# Binder design against a ribosomal protein S18 acetylase RimI-like enzyme

The target is a ribosomal protein S18 acetylase RimI-like enzyme from Alphaproteobacteria.

Target sequence: MPEAITTRRLTRETAGLLENIADEVFDDEISVQRLKAYLESPGHLMILAVCGKQVIGQIAAYVHRHPDQASDVYIDNLGVAPPFQRRGVARRLVDEVLAWGKTLGCDQAWVVTDPENHAARALYEGRGAAAEPIVMFSYKL

Starting minibinder: MEYVFLFKNGKLVEVIKTDEPLTISEMAEIIADGGENIDIGKIDVDKELTKEEVEEIAKKILKELEQ

Backbone model:
Amino acid sequence: MPEAITTRRLTRETAGLLENIADEVFDDEISVQRLKAYLESPGHLMILAVCGKQVIGQIAAYVHRHPDQASDVYIDNLGVAPPFQRRGVARRLVDEVLAWGKTLGCDQAWVVTDPENHAARALYEGRGAAAEPIVMFSYKL
Amino acid sequence: MEYVFLFKNGKLVEVIKTDEPLTISEMAEIIADGGENIDIGKIDVDKELTKEEVEEIAKKILKELEQ
């Protein structure tokens, strides 16, 4: 019987799915305290990809509301377990978070990556993103 | 060929057979109708599925999502 991959939005109701996560889907171990804060944050948007009973991919984003501009979706993180890579899972997650963003009233989405990350660049450009040069500044707090 | 299984509140509400991926606009419309509790199953197949096969896959997906 063919194997299906199912996507589902992370909510308080679906958070139990995070009990079974494949390697390399997230950068680090899920913290219960951090997860609670994330789920309480206005605008959180994460799509999980599930195969069997296991989370094998995720895309994490935030919907930003502005008082003077249209809302946007910031794509924060994307991970797919190695056995499921190059099977269209990452592309599907990007498309679905964009669809969710559109449904939520956003008129654009954006993501940043290193200029040398050719795989990420190919993914986003393949899904219709326009690349532009920017300078990122960061502060250690 | 792709079969898309749409679940709302844990119940199968639609199965879409398509030769091309849904567009972002089409998916947004589906998500708007289904709300926050929509689940989207996808499977790629070489041959058209029978009604019985579709039902079997839908049941398997639902079981996988319950845990």

Every structure here, and every gain, loss or tie, is a computational estimate rather than a measurement.

## The third strand and the surrounding contacts

The first mutant combined G35I and D39Y. The binder's G35, in a loop, only grazed target W100, while D39, on the third strand, formed a salt bridge with target R8. With these swaps, the binder's predicted hold on the target loosened greatly. I35 still only grazed W100, and Y39 hydrogen-bonded to R8 but had no charge to pair with it. The lost salt bridge was a plausible cause, though replacing a flexible glycine may also have strained the loop.

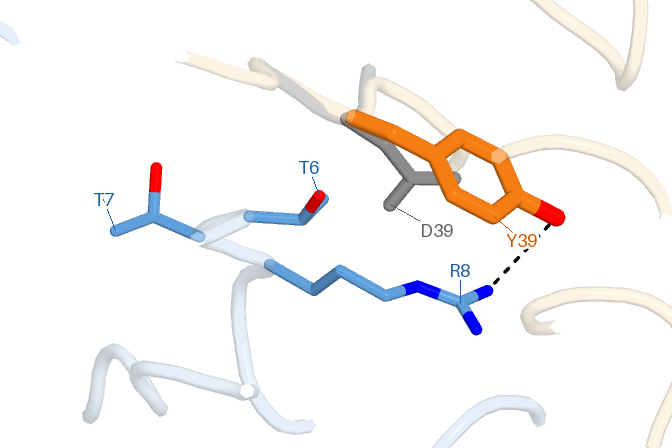
D39Y near target T6, T7 and R8, with the old side chain gray, the new one orange and target residues blue. In every panel, a dashed line is a polar contact in that particular model; the text counts only contacts that most of the models share.

Next came E36R with L65A. The binder's loop residue E36 had rested on target T11, and L65, in the second helix, had packed on target T6 and R8 and made a backbone hydrogen bond to R8. The modelled interface was far poorer than that of the best design so far, still the starting one. No reliable bound arrangement emerged, so new contacts could not be read. Alanine may have left a gap, or arginine may have been repelled by the target's nearby arginines.

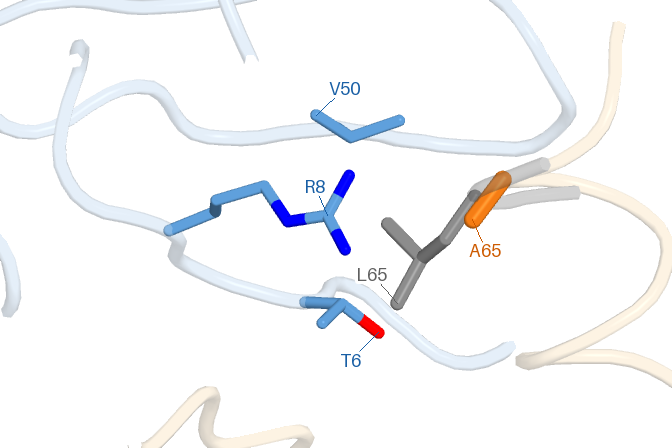
L65A, laid onto the earlier design's pose, with target T6, R8 and V50.

I43Y and E64S altered a strand residue lying on target P2, E3 and A4, and a second-helix residue touching target G52. The predicted outcome was a large loss of engagement, and the binder's placement became uncertain. Tyrosine may have been too bulky for its site, but its effect could not be separated from the serine's.

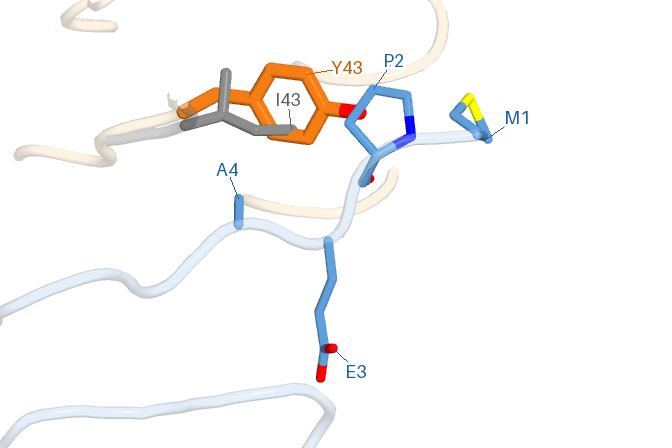
I43Y, laid onto the earlier design's pose, with target M1, P2, E3 and A4.

I61V and L65K both fell in the second helix, where I61 had covered target A4 and T6, and L65 target T6 and R8. The predicted effect was much weaker binding. The model found no dependable way to dock this mutant. Shrinking one hydrophobic side chain and charging the other probably spoiled their shared patch, especially beside the positive R8.

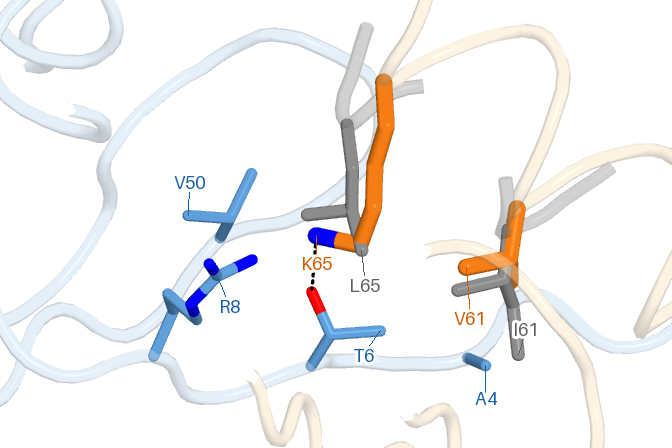
L65K and I61V with target A4, T6, R8 and V50.

A32S changed a first-helix residue that scarcely reached target T103, and D39Q replaced the salt-bridge partner of target R8. In this mutant, the computed association was far weaker than in the best design so far. S32 remained marginal, and Q39 lay against R8 without pairing charges. The binder's L65 also lost its packing on target T6 and its hydrogen bond to R8. A second neutral replacement at 39 thus suggested that the charge mattered, although neither was tested alone.

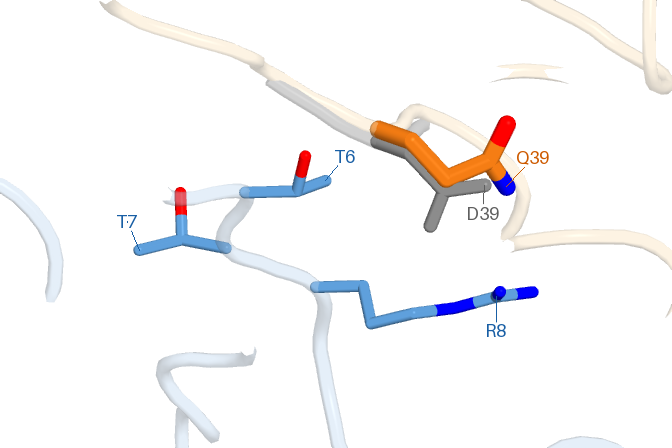
D39Q with target T6, T7 and R8.

## The two binder helices and the loop at position 36

A28D was paired with E56I. In the first helix, A28 had nestled against target A99 and K102, with a backbone hydrogen bond to target T103. E56, in the second helix, had only brushed target M1. Following these swaps, predicted binding was sharply reduced, and no trustworthy complex was obtained. The close approach at 28 may have left no room for a carboxylate, which is also costly to bury.

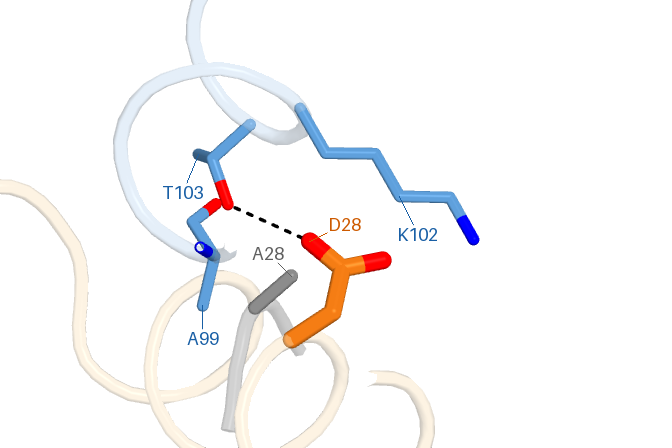
A28D with target A99, K102 and T103.

I31K and E36Y replaced a first-helix isoleucine packed on target A99, W100 and T103, and the glutamate touching target T11. The binder's modelled grip slackened drastically. Its position was too uncertain to assign contacts, but a charged lysine would be expected to suit that largely nonpolar surface poorly.

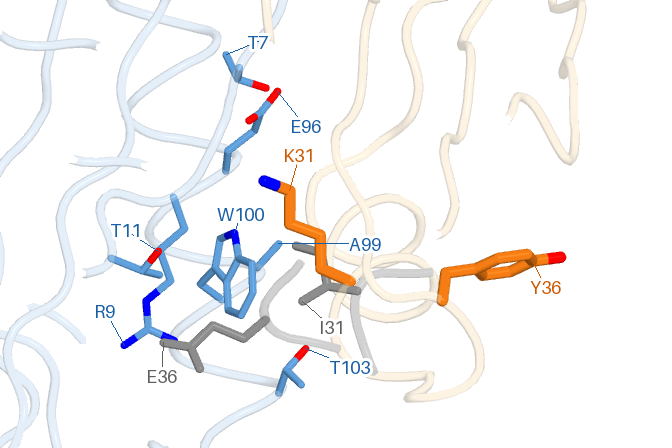
I31K and E36Y, laid onto the earlier design's pose, with target T7, R9, T11, E96, A99, W100 and T103.

K60Q and Q67A involved a second-helix lysine that hardly met target M1 and the terminal glutamine, which leaned on target K53. The predicted interface was about as good as that of the best design so far, which stayed in place. Q60 made no lasting contact, A67 just skimmed target G16, and the binder's E64 gained a hydrogen bond to the backbone of target G52. Both swapped positions seemed peripheral.

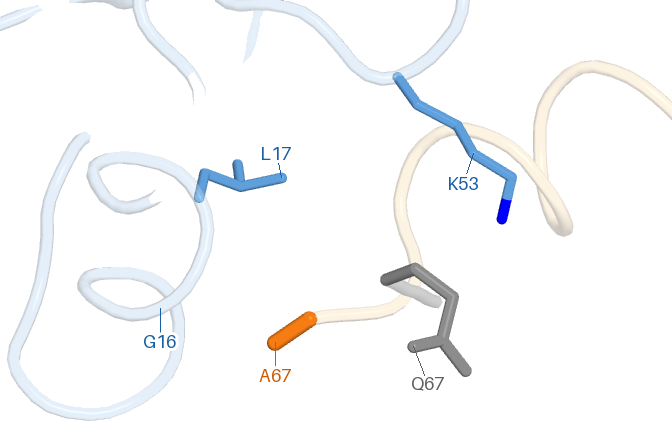
Q67A with target G16, L17 and K53.

E36R returned alongside I61F, altering the contact with target T11 and the packing on target A4 and T6. The computed result was a steep drop in engagement, with no convincing docking. Phenylalanine may have crowded the target's strand, but E36R had appeared in another poor mutant and could equally have been responsible.

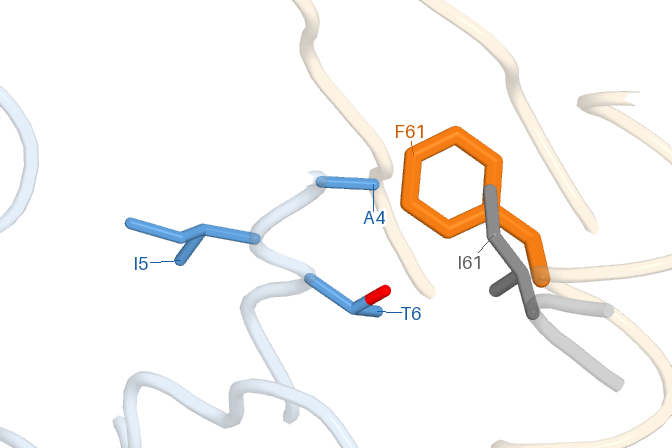
I61F with target A4, I5 and T6.

A28I and D39T changed the alanine against target A99, K102 and T103 and the aspartate paired with target R8. Binding was expected to become much weaker. The bound arrangement was again unresolved. Both a polar and a nonpolar enlargement at 28 had now accompanied losses, consistent with limited space, though the missing charge at 39 offered another explanation.

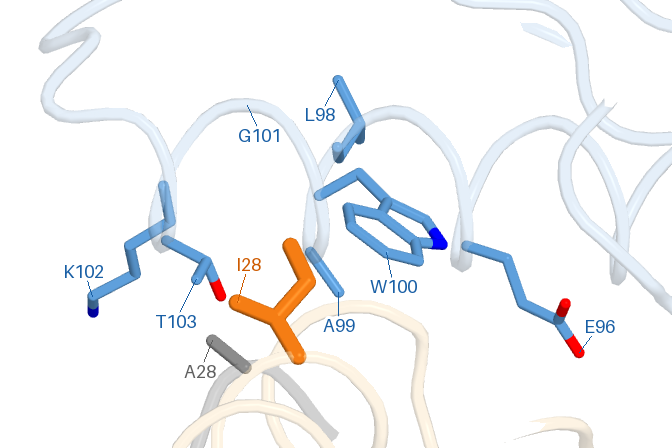
A28I, laid onto the earlier design's pose, with target E96, L98, A99, W100, G101, K102 and T103.

## The target helix from R92 to T103

I38P, a single swap, replaced a third-strand residue packed on target W100. This mutant's predicted attachment was far weaker than that of the best design so far. P38 still touched W100, but the binder shifted, losing the hydrogen bonds from its S25 to target K102 and from its A28 to target T103. Proline restricts the backbone and lacks an amide hydrogen, so it probably distorted the strand.

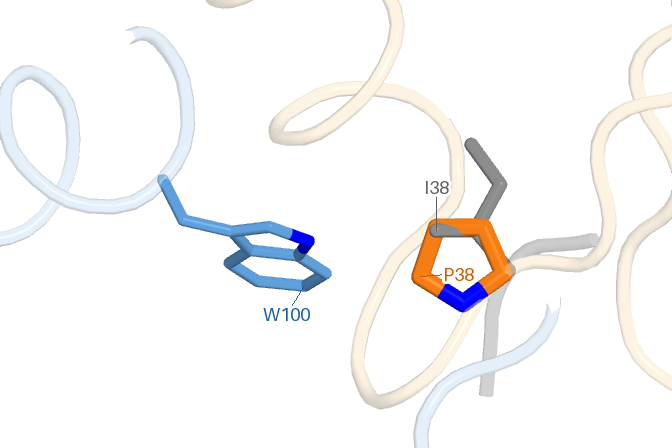
I38P with target W100.

M27L, also alone, changed a first-helix residue resting on target D95 and A99. After this swap, modelled binding was enhanced, and the mutant became the best design so far. L27 packed on target D95 and E96. Leucine is shorter and less flexible than methionine, and may have settled against their carbon atoms with less loss of freedom.

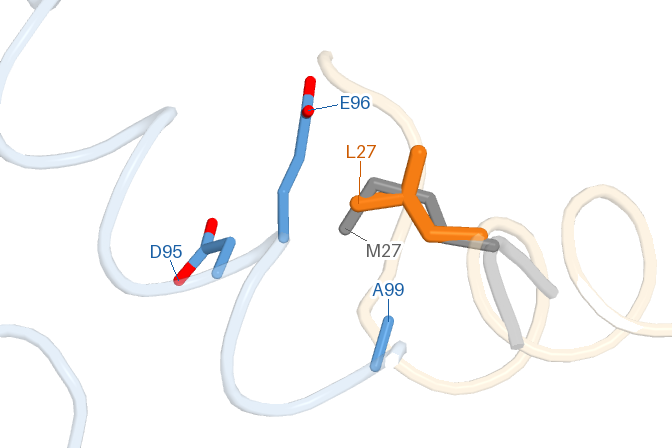
M27L with target D95, E96 and A99.

On that background came I24E and I40V. In the first helix, I24 had packed on target D95, L98 and A99. In the third strand, I40 had paired backbone to backbone with target T7 and also hydrogen-bonded to target R92. The predicted hold loosened severely, leaving no credible placement. Valine can make the same backbone bonds, so the likelier cause was a glutamate on a hydrophobic patch beside the negative D95.

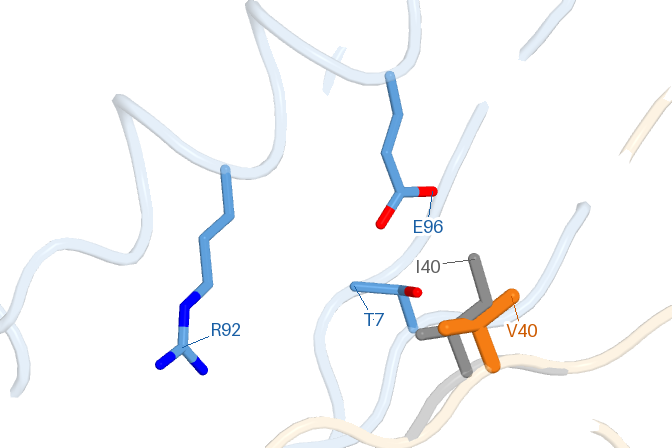
I40V with target T7, R92 and E96.

## The target's N-terminal segment

K42W and I57W were then tried together. The binder's K42 had shared a backbone hydrogen bond with target I5 but held its positive charge close to target R92, while I57, in the second helix, had touched target M1. The computed interface surpassed that of the best design so far, and both swaps were carried forward with M27L. W42 kept the backbone bond and packed on target I5, T7 and R92, and W57 covered target P2 and A4. The binder's E2 gained a salt bridge with R92, although I40 lost its bond to that residue. Relief of repulsion and broader packing probably helped, but neither tryptophan could be credited alone.

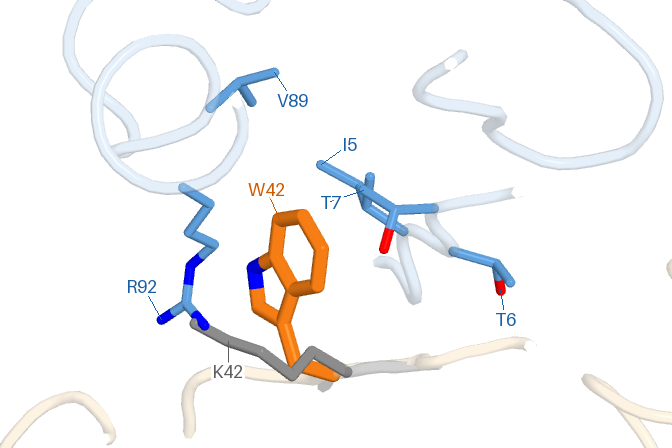
K42W with target I5, T6, T7, V89 and R92.

I43L and D44E followed in the third strand. By then I43 packed only on target A4, and D44 barely reached target P2 and R92. The predicted outcome was better engagement, so both swaps joined the best design so far. L43 spanned target P2, E3 and A4, while E44 stayed marginal. The binder's W42 traded its packing on target I5 and T7 for packing on target E96 and hydrogen bonds to T7 and E96. Leucine's different branching may have allowed a closer fit, though a role for E44 could not be excluded.

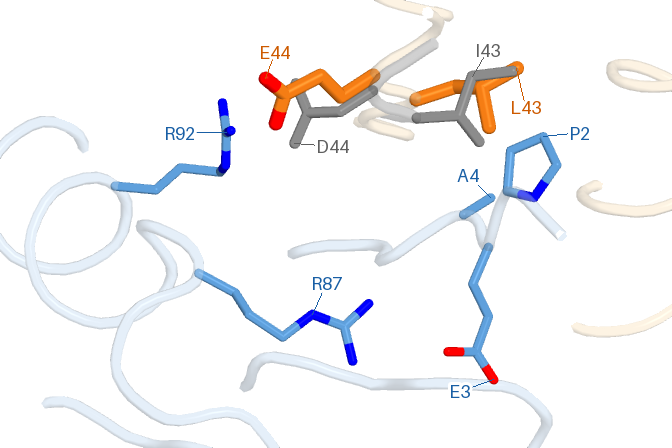
I43L and D44E with target P2, E3, A4, R87 and R92.

## The binder's first helix near target D95

L27M restored methionine where leucine now touched only target D95. The computed effect was weaker binding, and leucine was kept. M27 reached target D95 and E96, but the binder's W42 lost its packing and hydrogen bond with E96. Leucine was thus favored in two backgrounds, and touching E96 from position 27 did not explain why. Here, the longer methionine may have competed with W42 for that residue.

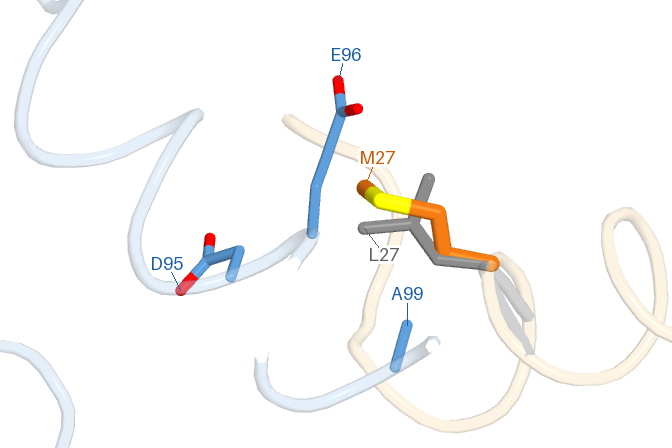
L27M with target D95, E96 and A99.

I24F and E36K replaced the isoleucine on target D95, L98 and A99 and a glutamate that now only skirted target R9 and W100. The modelled association was far weaker than in the best design so far. F24 kept D95 and L98 but lost A99, and K36 hardly touched the target. The binder's W42 lost its side-chain hydrogen bonds to target T7 and E96. The ring may have disturbed the helix's seating, or lysine may have been unwelcome near R9.

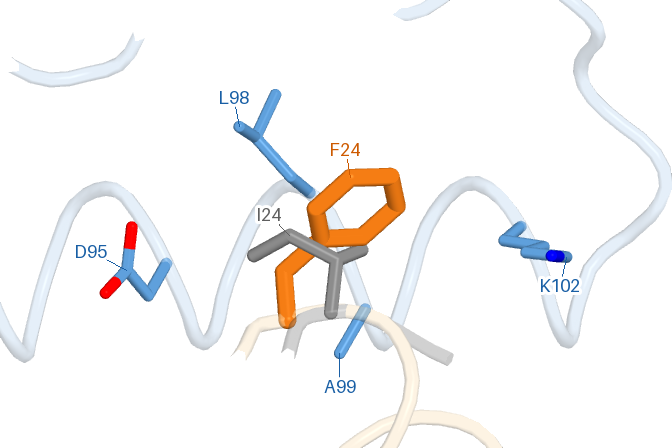
I24F with target D95, L98, A99 and K102.

## What the target asks of a binder

The overall best design carried M27L, K42W, I43L, D44E and I57W. It was predicted to bind far better than the start, with a confidently modelled interface.

Final sequence: MEYVFLFKNGKLVEVIKTDEPLTISELAEIIADGGENIDIGWLEVDKELTKEEVEEWAKKILKELEQ

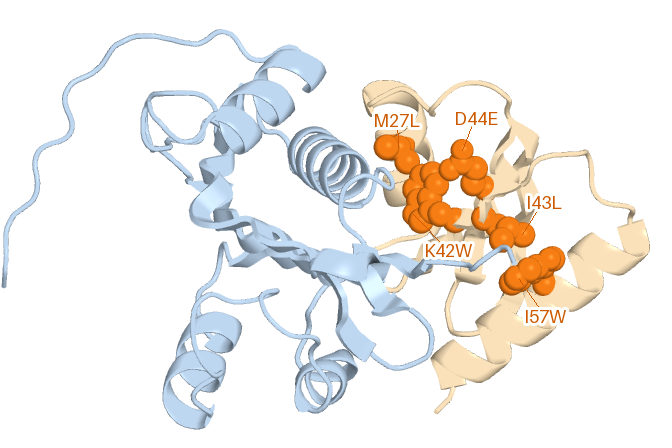
The final complex, with the target pale blue, the binder pale orange and side chains that differ from the start as orange spheres.

The predictions favor a binder strand that pairs with target I5 and T7 through the backbones of positions 42 and 40. Along it, they favor isoleucine at 38 against target W100, aspartate at 39 for target R8, tryptophan at 42 beside target R92 and E96, and leucine at 43 over target P2 to A4.

Against the target helix, they favor compact hydrophobic residues: the binder's I24, L27 and I31, with a small A28 and with S25 hydrogen-bonding to target K102. In the second helix, the binder's W57, I61 and L65 cover target P2, A4, T6 and R8, while positions 60 and 67 appear tolerant.

The predictions argue most directly against proline at 38 and methionine at 27. With less certainty, because those swaps came in pairs, they discourage losing the acid at 36 or 39, enlarging 28, placing charges at 24, 31 or 65, and putting aromatic rings at 24, 43 or 61.